The target is bacteriohemerythrin from Geobacteraceae.

Target sequence: MTPMIWGPMFEVGVQGIDTEHVRLFNLANELADAIMQHREQTVINHTLQELLRYTQTHFAAEEQLMVQHRYPGAEEHRRRHQLLTQQVNEYRQAQQAGDPEAADKVLRLFTGWLAEHIMQIDKAFARYLKLQEQP

Starting binder sequence: SGEALLEFVRRGAESPDLDDHAALIFRLMVEYVEEVIAAGDPEELEEYAEYAREYYRVALRYERRRRRLQ

Computed backbone of the complex, before any changes:
């Protein structure tokens, strides 16, 4: 999978959110590199677990921020997070059943989702926050 | 120019030389480039053009390396 490259199209303009998105890019690229180099399955599984743990922490932080600001789109945003989490868990079950391609499938699903979600959904929330800051 | 950049990212989205992930990124770029053109900020347009050109080189180099490895 082509590496995720951070750039202006992904900047939402909220420092905490942008920092967490950069971290997600870095973790996804670590997993992609481990898969491409044919690292041992235990290394790949550990790297995948670190990506998914940080993803859940990031989702919780975003959702909490949306509740704090009474963002009208908060429920739909949380639903989109839940749908990805469900899809990822299905591939994780395949991994536990011994599918050697499960980590790559999760990575491709996650990175496609992340890129689209930042550009279309997270930017909408960032625009809402900027409007709230205008006296 | 903004029209040249839009043509470039559209070609990237349809390129047979790139993987599906890179094609998706270029498809997302098309939508964003249209917004940048409408905003009329030449510095932002150049920054995005630099990103799109670098991303294409990275994606193409990655796909060529992947093919050499199997």
């Amino acid at each position: 999978m082509t590496p995720m490259i951070w750039g202006p199209m992904f900047e939402v303009g909220v420092q905490g959110i942008d920092t967490e998105h950069v971290r997600l890019f870095n973790l996804a690229n670590e997993l992609a590199d481990a898969i491409m180099q044919h690292r041992e399955q235990t290394v790949i599984n550990h790297t995948l677990q670190e990506l998914l743990r940080y993803t859940q922490t990031h989702f919780a932080a975003e959702e909490q921020l949306m509740v704090q600001h009474r963002y009208p789109g908060a429920e739909e945003h949380r639903r989109r997070h839940q749908l990805l989490t469900q899809q990822v868990n299905e591939y994780r079950q395949a991994q536990q059943a011994g599918d050697p391609e499960a980590a790559d499938k999760v990575l491709r699903l996650f990175t496609g989702w992340l890129a689209e979600h930042i550009m279309q959904i997270d930017k909408a929330f960032a625009r809402y926050l900027k409007l709230q800051e205008q006296p | 120019s903004g029209e040249a950049l839009l043509e470039f990212v559209r070609r990237g989205a349809e390129s047979p030389d790139l993987d599906d992930h890179a094609a998706l990124i270029f498809r997302l770029m098309v939508e964003y480039v249209e917004e940048v053109i409408a905003a009329g900020d030449p510095e932002e347009l150049e920054e995005y053009a630099e990103y799109a050109r670098e991303y294409y080189r990275v994606a193409l180099r990655y796909e060529r390396r992947r093919r050499r490895l199997q």

All structures and effects described here are computed predictions, and none has been confirmed by experiment.

## Round 1: Positions 24, 62 and 65

The binder receives p.Leu24Phe + p.Tyr62Phe + p.Arg65Ala. Leu24 rests on target Gly112, Tyr62 covers target Met1 to Pro3 and Met36 while hydrogen bonding to the Met1 backbone, and Arg65 touches target Met36. The rank is essentially unchanged, so the starting design remains the parent sequence. Phe24 adds target Glu116, Ala65 leaves the interface, and Phe62 keeps the packing without the hydrogen bond, suggesting that the ring matters more than its hydroxyl.

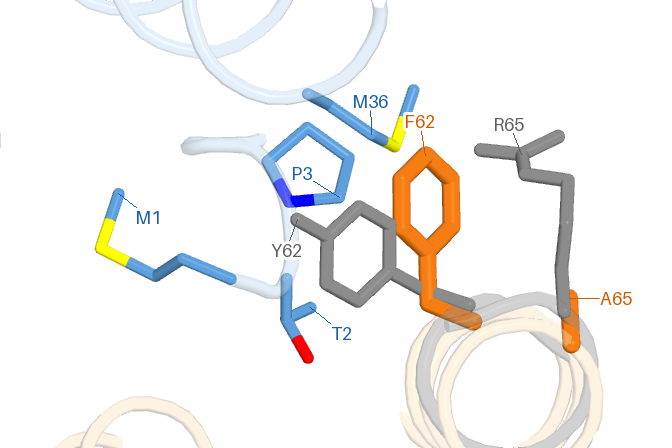
p.Tyr62Phe + p.Arg65Ala beside target Met1, Thr2, Pro3 and Met36, with old side chains gray, new ones orange and target residues blue. The close-ups each come from a single predicted structure, whose polar contacts are dashed; the text goes by what most predictions agree on, which may be fewer bonds.

## Round 2: Position 24

Alone, p.Leu24Phe enlarges the helix 2 residue lying on target Gly112. The variant ranks about level and is set aside. Phe24 touches only that glycine, so the extra bulk apparently finds little to hold.

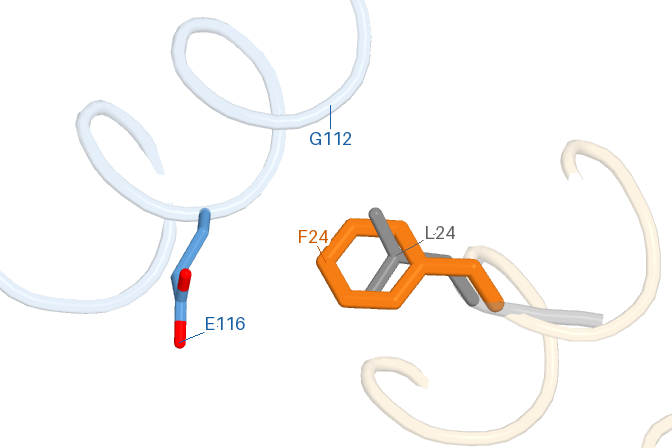
p.Leu24Phe near target Gly112 and Glu116.

## Round 3: Positions 19, 58 and 62

In p.Asp19Thr + p.Val58Ile + p.Tyr62Phe, the loop residue Asp19 starts out hydrogen bonded to the backbone and side chain of target Thr2. Val58 touches target Ile5, and Tyr62 covers the target's N-terminus. The set is expected to hurt and is dropped. Ile58 and Phe62 keep their packing, but Thr19 only grazes target Thr2. Since round 1 tolerates Phe62, losing aspartate's hydrogen bonds is the likeliest cause.

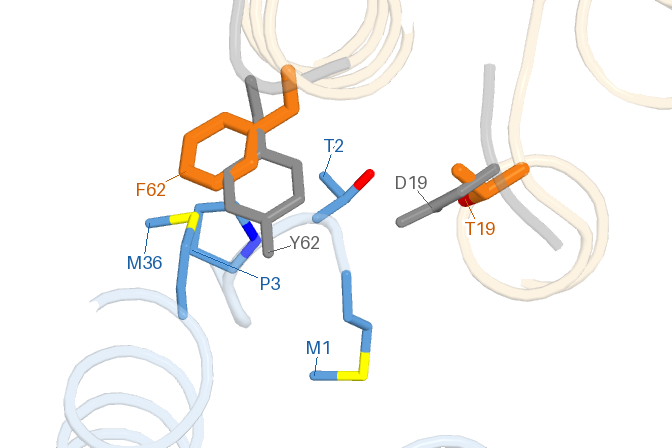
p.Tyr62Phe + p.Asp19Thr around target Met1, Thr2, Pro3 and Met36.

## Round 4: Position 12

The mutation p.Gly12Ser alters a helix 1 residue with no stable target contact. No clear effect is predicted, and the parent sequence stays. Ser12 also lies outside the interface, which probably explains the indifference.

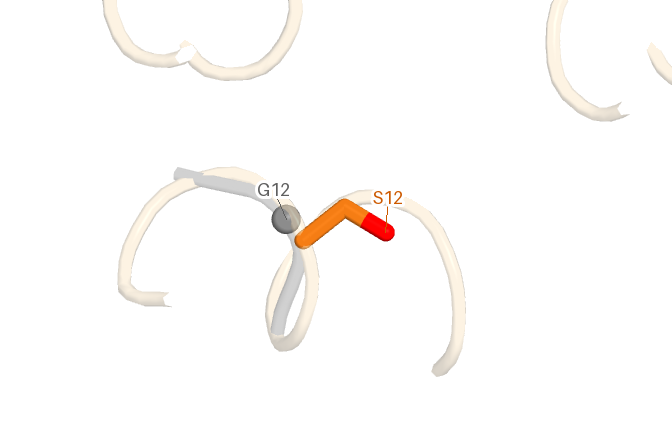
p.Gly12Ser, with no target residue near enough to draw.

## Round 5: Positions 24, 28 and 31

Next, p.Leu24Phe + p.Leu28Val + p.Glu31Asp changes helix 2. Leu24 meets target Gly112, Leu28 sits against target Ala115, Glu116 and Met119, and Glu31 hydrogen bonds to target Gln120. A large predicted loss rules the set out. Val28 retains only target Met119, and Asp31 loses its partner. Round 2 has both Phe24 and a missing Glu31 bond at no cost, so suspicion falls on valine, which is shorter than leucine and less suited to helices.

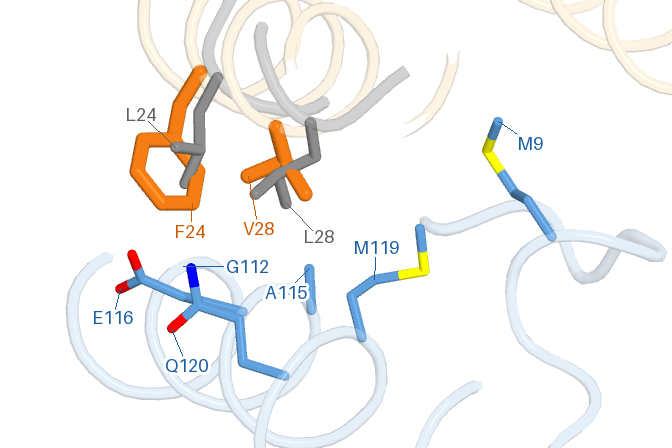
p.Leu28Val + p.Leu24Phe facing target Gly112, Ala115, Glu116 and Met119.

## Round 6: Positions 28, 59 and 65

The set p.Leu28Val + p.Ala59Leu + p.Arg65Lys replaces the leucine on target Ala115, Glu116 and Met119, an alanine skimming target Thr2, and the arginine on target Met36. It ranks far lower and is discarded. Val28 touches target Met9 and Met119 but again misses Ala115 and Glu116. Leu59 presses on target Thr2 and Pro3, while binder Asp19 trades its Thr2 hydrogen bonds for a salt bridge to target Arg108. Both shortening at 28 and crowding at 59 could contribute.

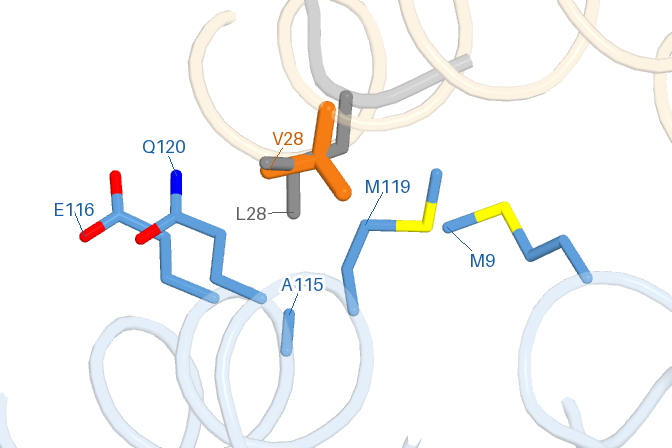
p.Leu28Val among target Met9, Ala115, Glu116 and Met119.

## Round 7: Position 32

With p.Tyr32Phe, a ring lying on target Met119 loses its hydroxyl. The predicted effect is neutral, so Tyr32 stays. Phe32 keeps that contact and adds target Met9 and Lys123, a reminder that wider contact need not improve a design.

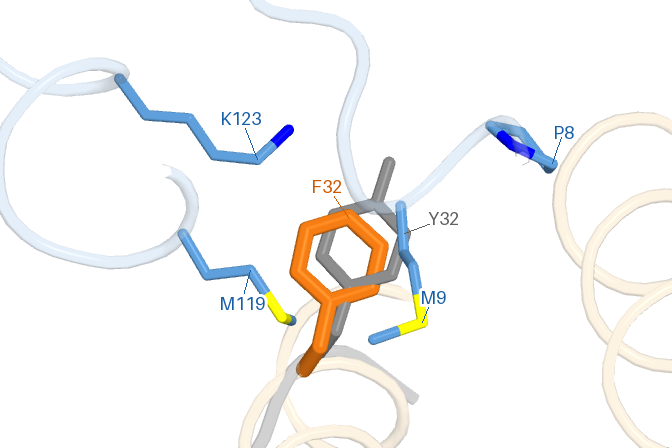
p.Tyr32Phe beside target Met9, Met119 and Lys123.

## Round 8: Position 28

The mutation p.Leu28Trp puts a large ring where leucine meets target Ala115, Glu116 and Met119. It is predicted to diminish binding and is not kept. Trp28 exchanges target Ala115 for Gln120, and binder Glu31 loses its bond to that glutamine. Like valine, tryptophan misses target Ala115, suggesting that leucine's particular shape fits this spot.

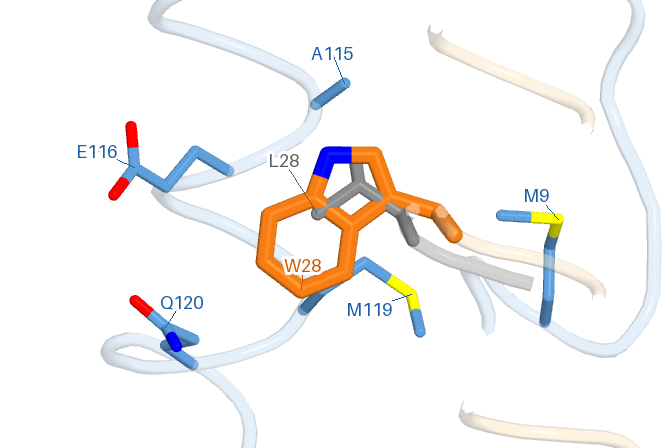
p.Leu28Trp against target Ala115, Glu116, Met119 and Gln120.

## Round 9: Positions 15, 47 and 54

In p.Ser15Asn + p.Glu47Arg + p.Glu54Arg, neither Ser15 in the loop nor Glu54 on helix 3 has a steady target partner, and Glu47 just brushes target Pro8. The combination is expected to help and becomes the parent sequence. Arg47 lies along target Pro8 and forms a salt bridge with Glu11, Arg54 lightly touches target Ile5 and Trp6, and Asn15 makes no contact. Binder Ile25 also reaches target Met9. Turning a like charge near target Glu11 into an opposite one is a plausible explanation, though no mutation is tested alone.

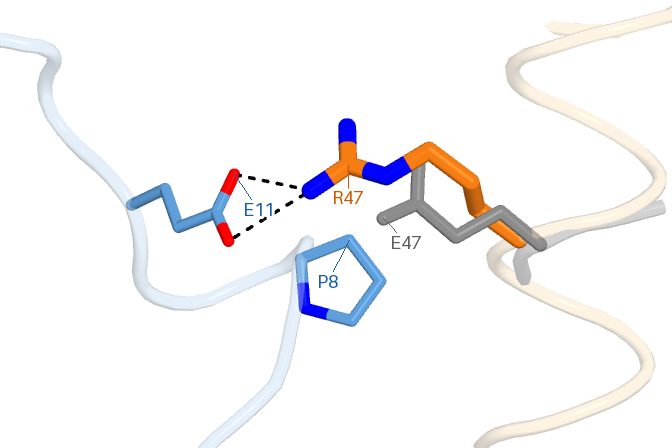
p.Glu47Arg next to target Pro8 and Glu11.

## Round 10: Positions 19, 22 and 59

The mutations p.Asp19Leu + p.Ala22Gly + p.Ala59Pro surround target Thr2, which Asp19 hydrogen bonds, Ala22 touches and Ala59 skims. The result is a predicted loss, and the parent sequence stands. Pro59 contacts target Thr2, but Leu19 cannot supply the side-chain hydrogen bonds and Gly22 loses touch. Binder Asp20 steps in at the target's Thr2 backbone and Arg108, apparently without compensating. Glycine and proline may also destabilize their helices.

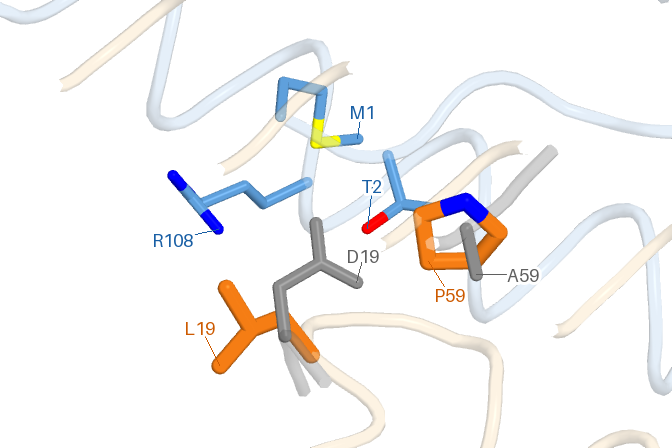
p.Asp19Leu + p.Ala59Pro near target Met1, Thr2 and Arg108.

## Round 11: Positions 29, 62 and 65

For p.Met29Ile + p.Tyr62Leu + p.Arg65Trp, Met29 starts on target Met9 and Tyr62 on the target's N-terminus and Met36. Arg65 touches target Met36 and, in this parent sequence, pairs with Asp33. The variant ranks lower and is rejected. Ile29 and Trp65 keep their methionine contacts, but the salt bridge goes and Leu62 makes only glancing contact. Losing the broad ring at 62 is a likely contributor.

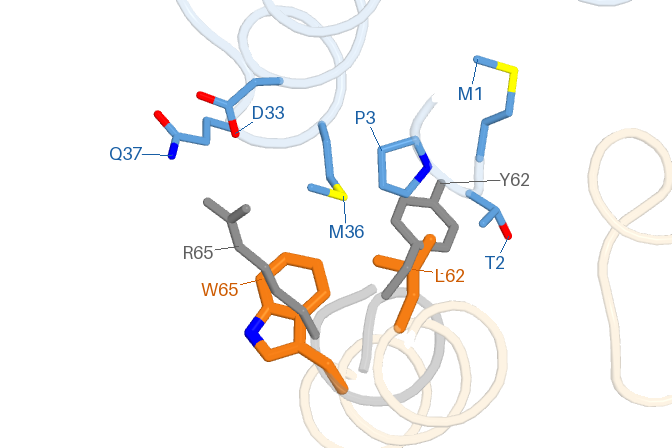
p.Tyr62Leu + p.Arg65Trp by target Met1, Thr2, Pro3, Asp33 and Met36.

## Round 12: Positions 54, 55 and 62

Along helix 3, p.Arg54Lys + p.Tyr55Trp + p.Tyr62His replaces an arginine grazing target Ile5 and Trp6, a tyrosine on target Thr2 and Ile5, and the tyrosine spanning target Met1 to Pro3 and Met36. The set is predicted to diminish binding sharply and is abandoned. Lys54 settles on target Ile5, and Trp55 adds target Met4. His62 keeps the backbone hydrogen bond yet loses target Pro3 and Met36, again suggesting that coverage matters most there, although Trp55 could also crowd the site.

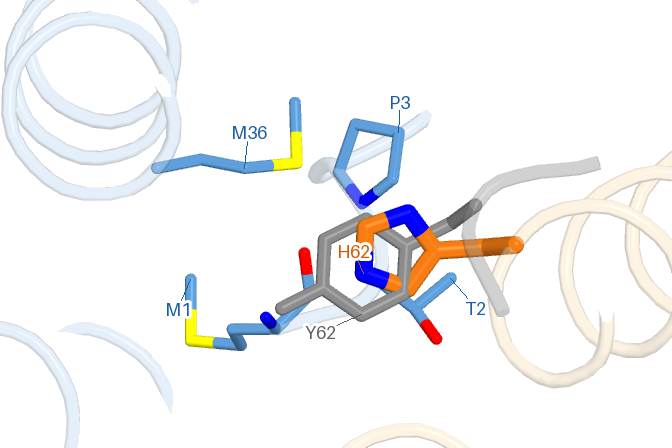
p.Tyr62His with target Met1, Thr2, Pro3 and Met36.

## Round 13: Position 25

The mutation p.Ile25Ala trims a helix 2 side chain that contacts target Met9. It is expected to hurt greatly, so Ile25 stays. Ala25 hardly reaches the methionine, while binder Leu24 loses target Gly112 and binder Leu28 loses target Ala115 and Glu116. Isoleucine's bulk probably holds this stretch of helix in position.

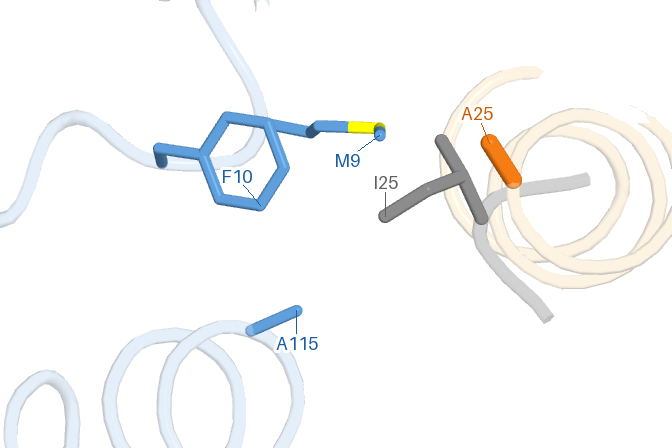
p.Ile25Ala near target Met9, Phe10 and Ala115.

## Round 14: Position 32

Here p.Tyr32Asn replaces a ring that now only brushes target Met119 and Lys123. The rank holds roughly steady, and the mutation is not adopted. Asn32 hydrogen bonds to target Lys123. With phenylalanine also neutral, this position seems permissive.

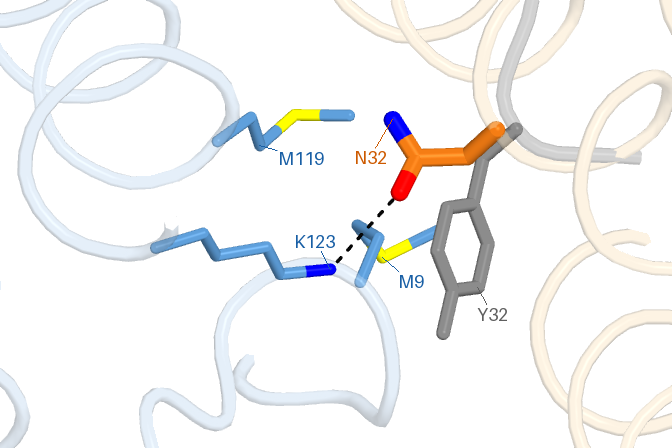
p.Tyr32Asn beside target Met9, Met119 and Lys123.

## Round 15: Positions 51, 55 and 65

In p.Tyr51Trp + p.Tyr55Leu + p.Arg65Leu, Tyr51 initially lies along target Ile5 to Met9 and hydrogen bonds to the Ile5 backbone. Tyr55 touches target Thr2 and Ile5, and Arg65 engages target Asp33 and Met36. Neither gain nor loss is predicted, leaving the parent sequence in place. Trp51 preserves the hydrogen bond and extends to target Phe10, Leu55 keeps target Ile5, and Leu65 keeps target Met36. Either hydrogen-donating ring seems workable at 51, though opposing effects may cancel.

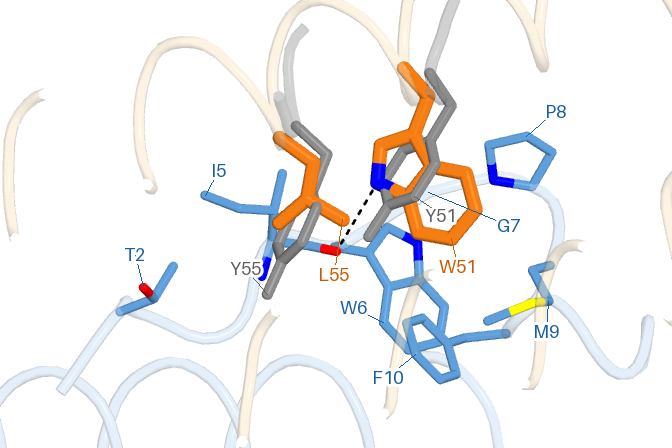
p.Tyr51Trp + p.Tyr55Leu along target Thr2 and Ile5 to Phe10.

## Round 16: Positions 47, 48 and 59

The set p.Arg47Val + p.Tyr48Lys + p.Ala59Lys alters the arginine paired with target Glu11, a tyrosine on target Pro8 and Met9, and the alanine near target Thr2. It ranks much lower and is dropped. Val47 touches target Pro8 without a salt bridge, and charged Lys48 leaves the nonpolar patch. Lys59 meets target Thr2 as binder Asp19 and Ala22 lose their packing there. Any of these could contribute.

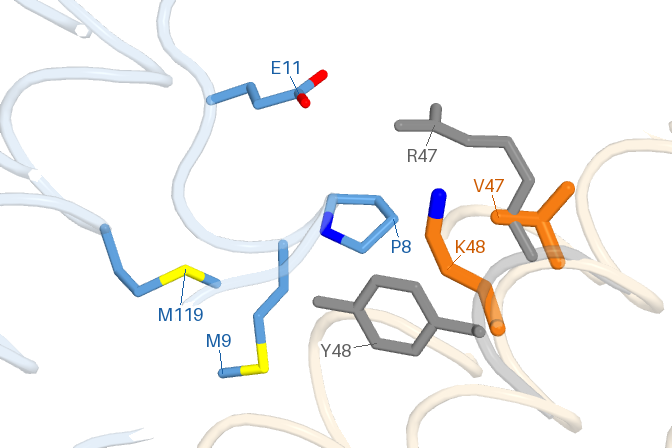
p.Arg47Val + p.Tyr48Lys near target Pro8, Met9 and Glu11.

## Round 17: Positions 24, 58 and 65

Before p.Leu24Tyr + p.Val58Asn + p.Arg65Asp, Leu24 contacts target Gly112 and Glu116, Val58 target Pro3 and Ile5, and Arg65 target Asp33 and Met36. The variant ranks about the same and is not carried forward. Tyr24 hydrogen bonds to target Glu116, Asn58 keeps target Ile5, and Asp65 disengages. Along with the neutral sets containing Ala65 and Leu65, this suggests that Arg65 contributes little.

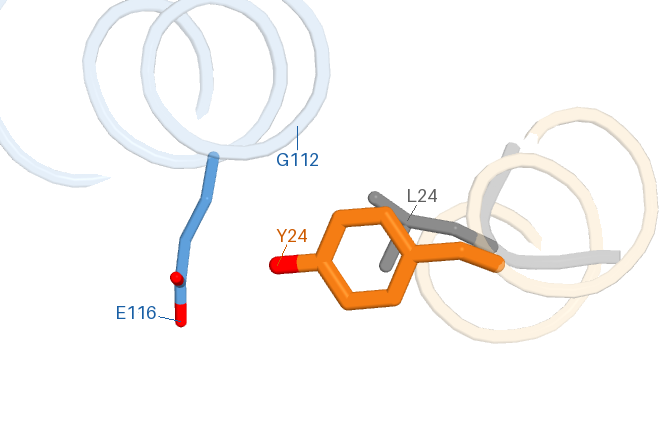
p.Leu24Tyr facing target Gly112 and Glu116.

## Round 18: Position 48

The mutation p.Tyr48Met replaces the ring resting on target Pro8 and Met9. It is predicted to boost binding and becomes the parent sequence. Met48 touches the same residues, so the contacts alone do not explain the gain. A flexible nonpolar chain may simply fit this patch more closely.

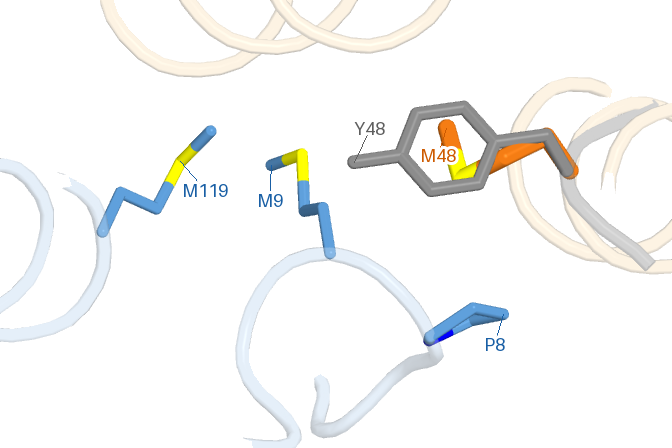
p.Tyr48Met by target Pro8, Met9 and Met119.

## The resulting design

The best design carries p.Ser15Asn + p.Glu47Arg + p.Tyr48Met + p.Glu54Arg. It ranks far higher than the start, and its interface is predicted with confidence.

Final binder sequence: SGEALLEFVRRGAENPDLDDHAALIFRLMVEYVEEVIAAGDPEELERMAEYARRYYRVALRYERRRRRLQ

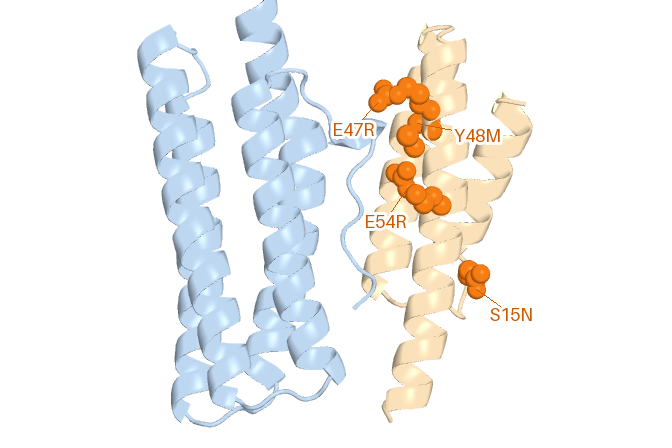
The final complex, with the target pale blue, the binder pale orange and side chains that differ from the start as orange spheres.

## What the predictions favor

The predictions favor a binder that grips the target's N-terminal stretch and the helix face around its Ala115 and Met119. Single mutations give the firmest evidence. They favor a bulky nonpolar isoleucine at binder position 25, leucine at 28 against target Ala115, and methionine at 48 on target Pro8 and Met9.

Combined mutations suggest keeping binder Asp19 to hydrogen bond with target Thr2, Arg47 to pair with target Glu11, and a broad aromatic ring at 62 over target Met1 to Pro3 and Met36. Position 51 appears suited to a ring that can donate a hydrogen bond to the target's Ile5 backbone. Binder positions 12, 24, 32 and 65 look tolerant.

The changes to avoid, according to the predictions, are alanine at 25 and valine or tryptophan at 28. Less certainly, they include losing Asp19, putting lysine at 48, shrinking the side chain at 62, and replacing the small Ala59 beside target Thr2.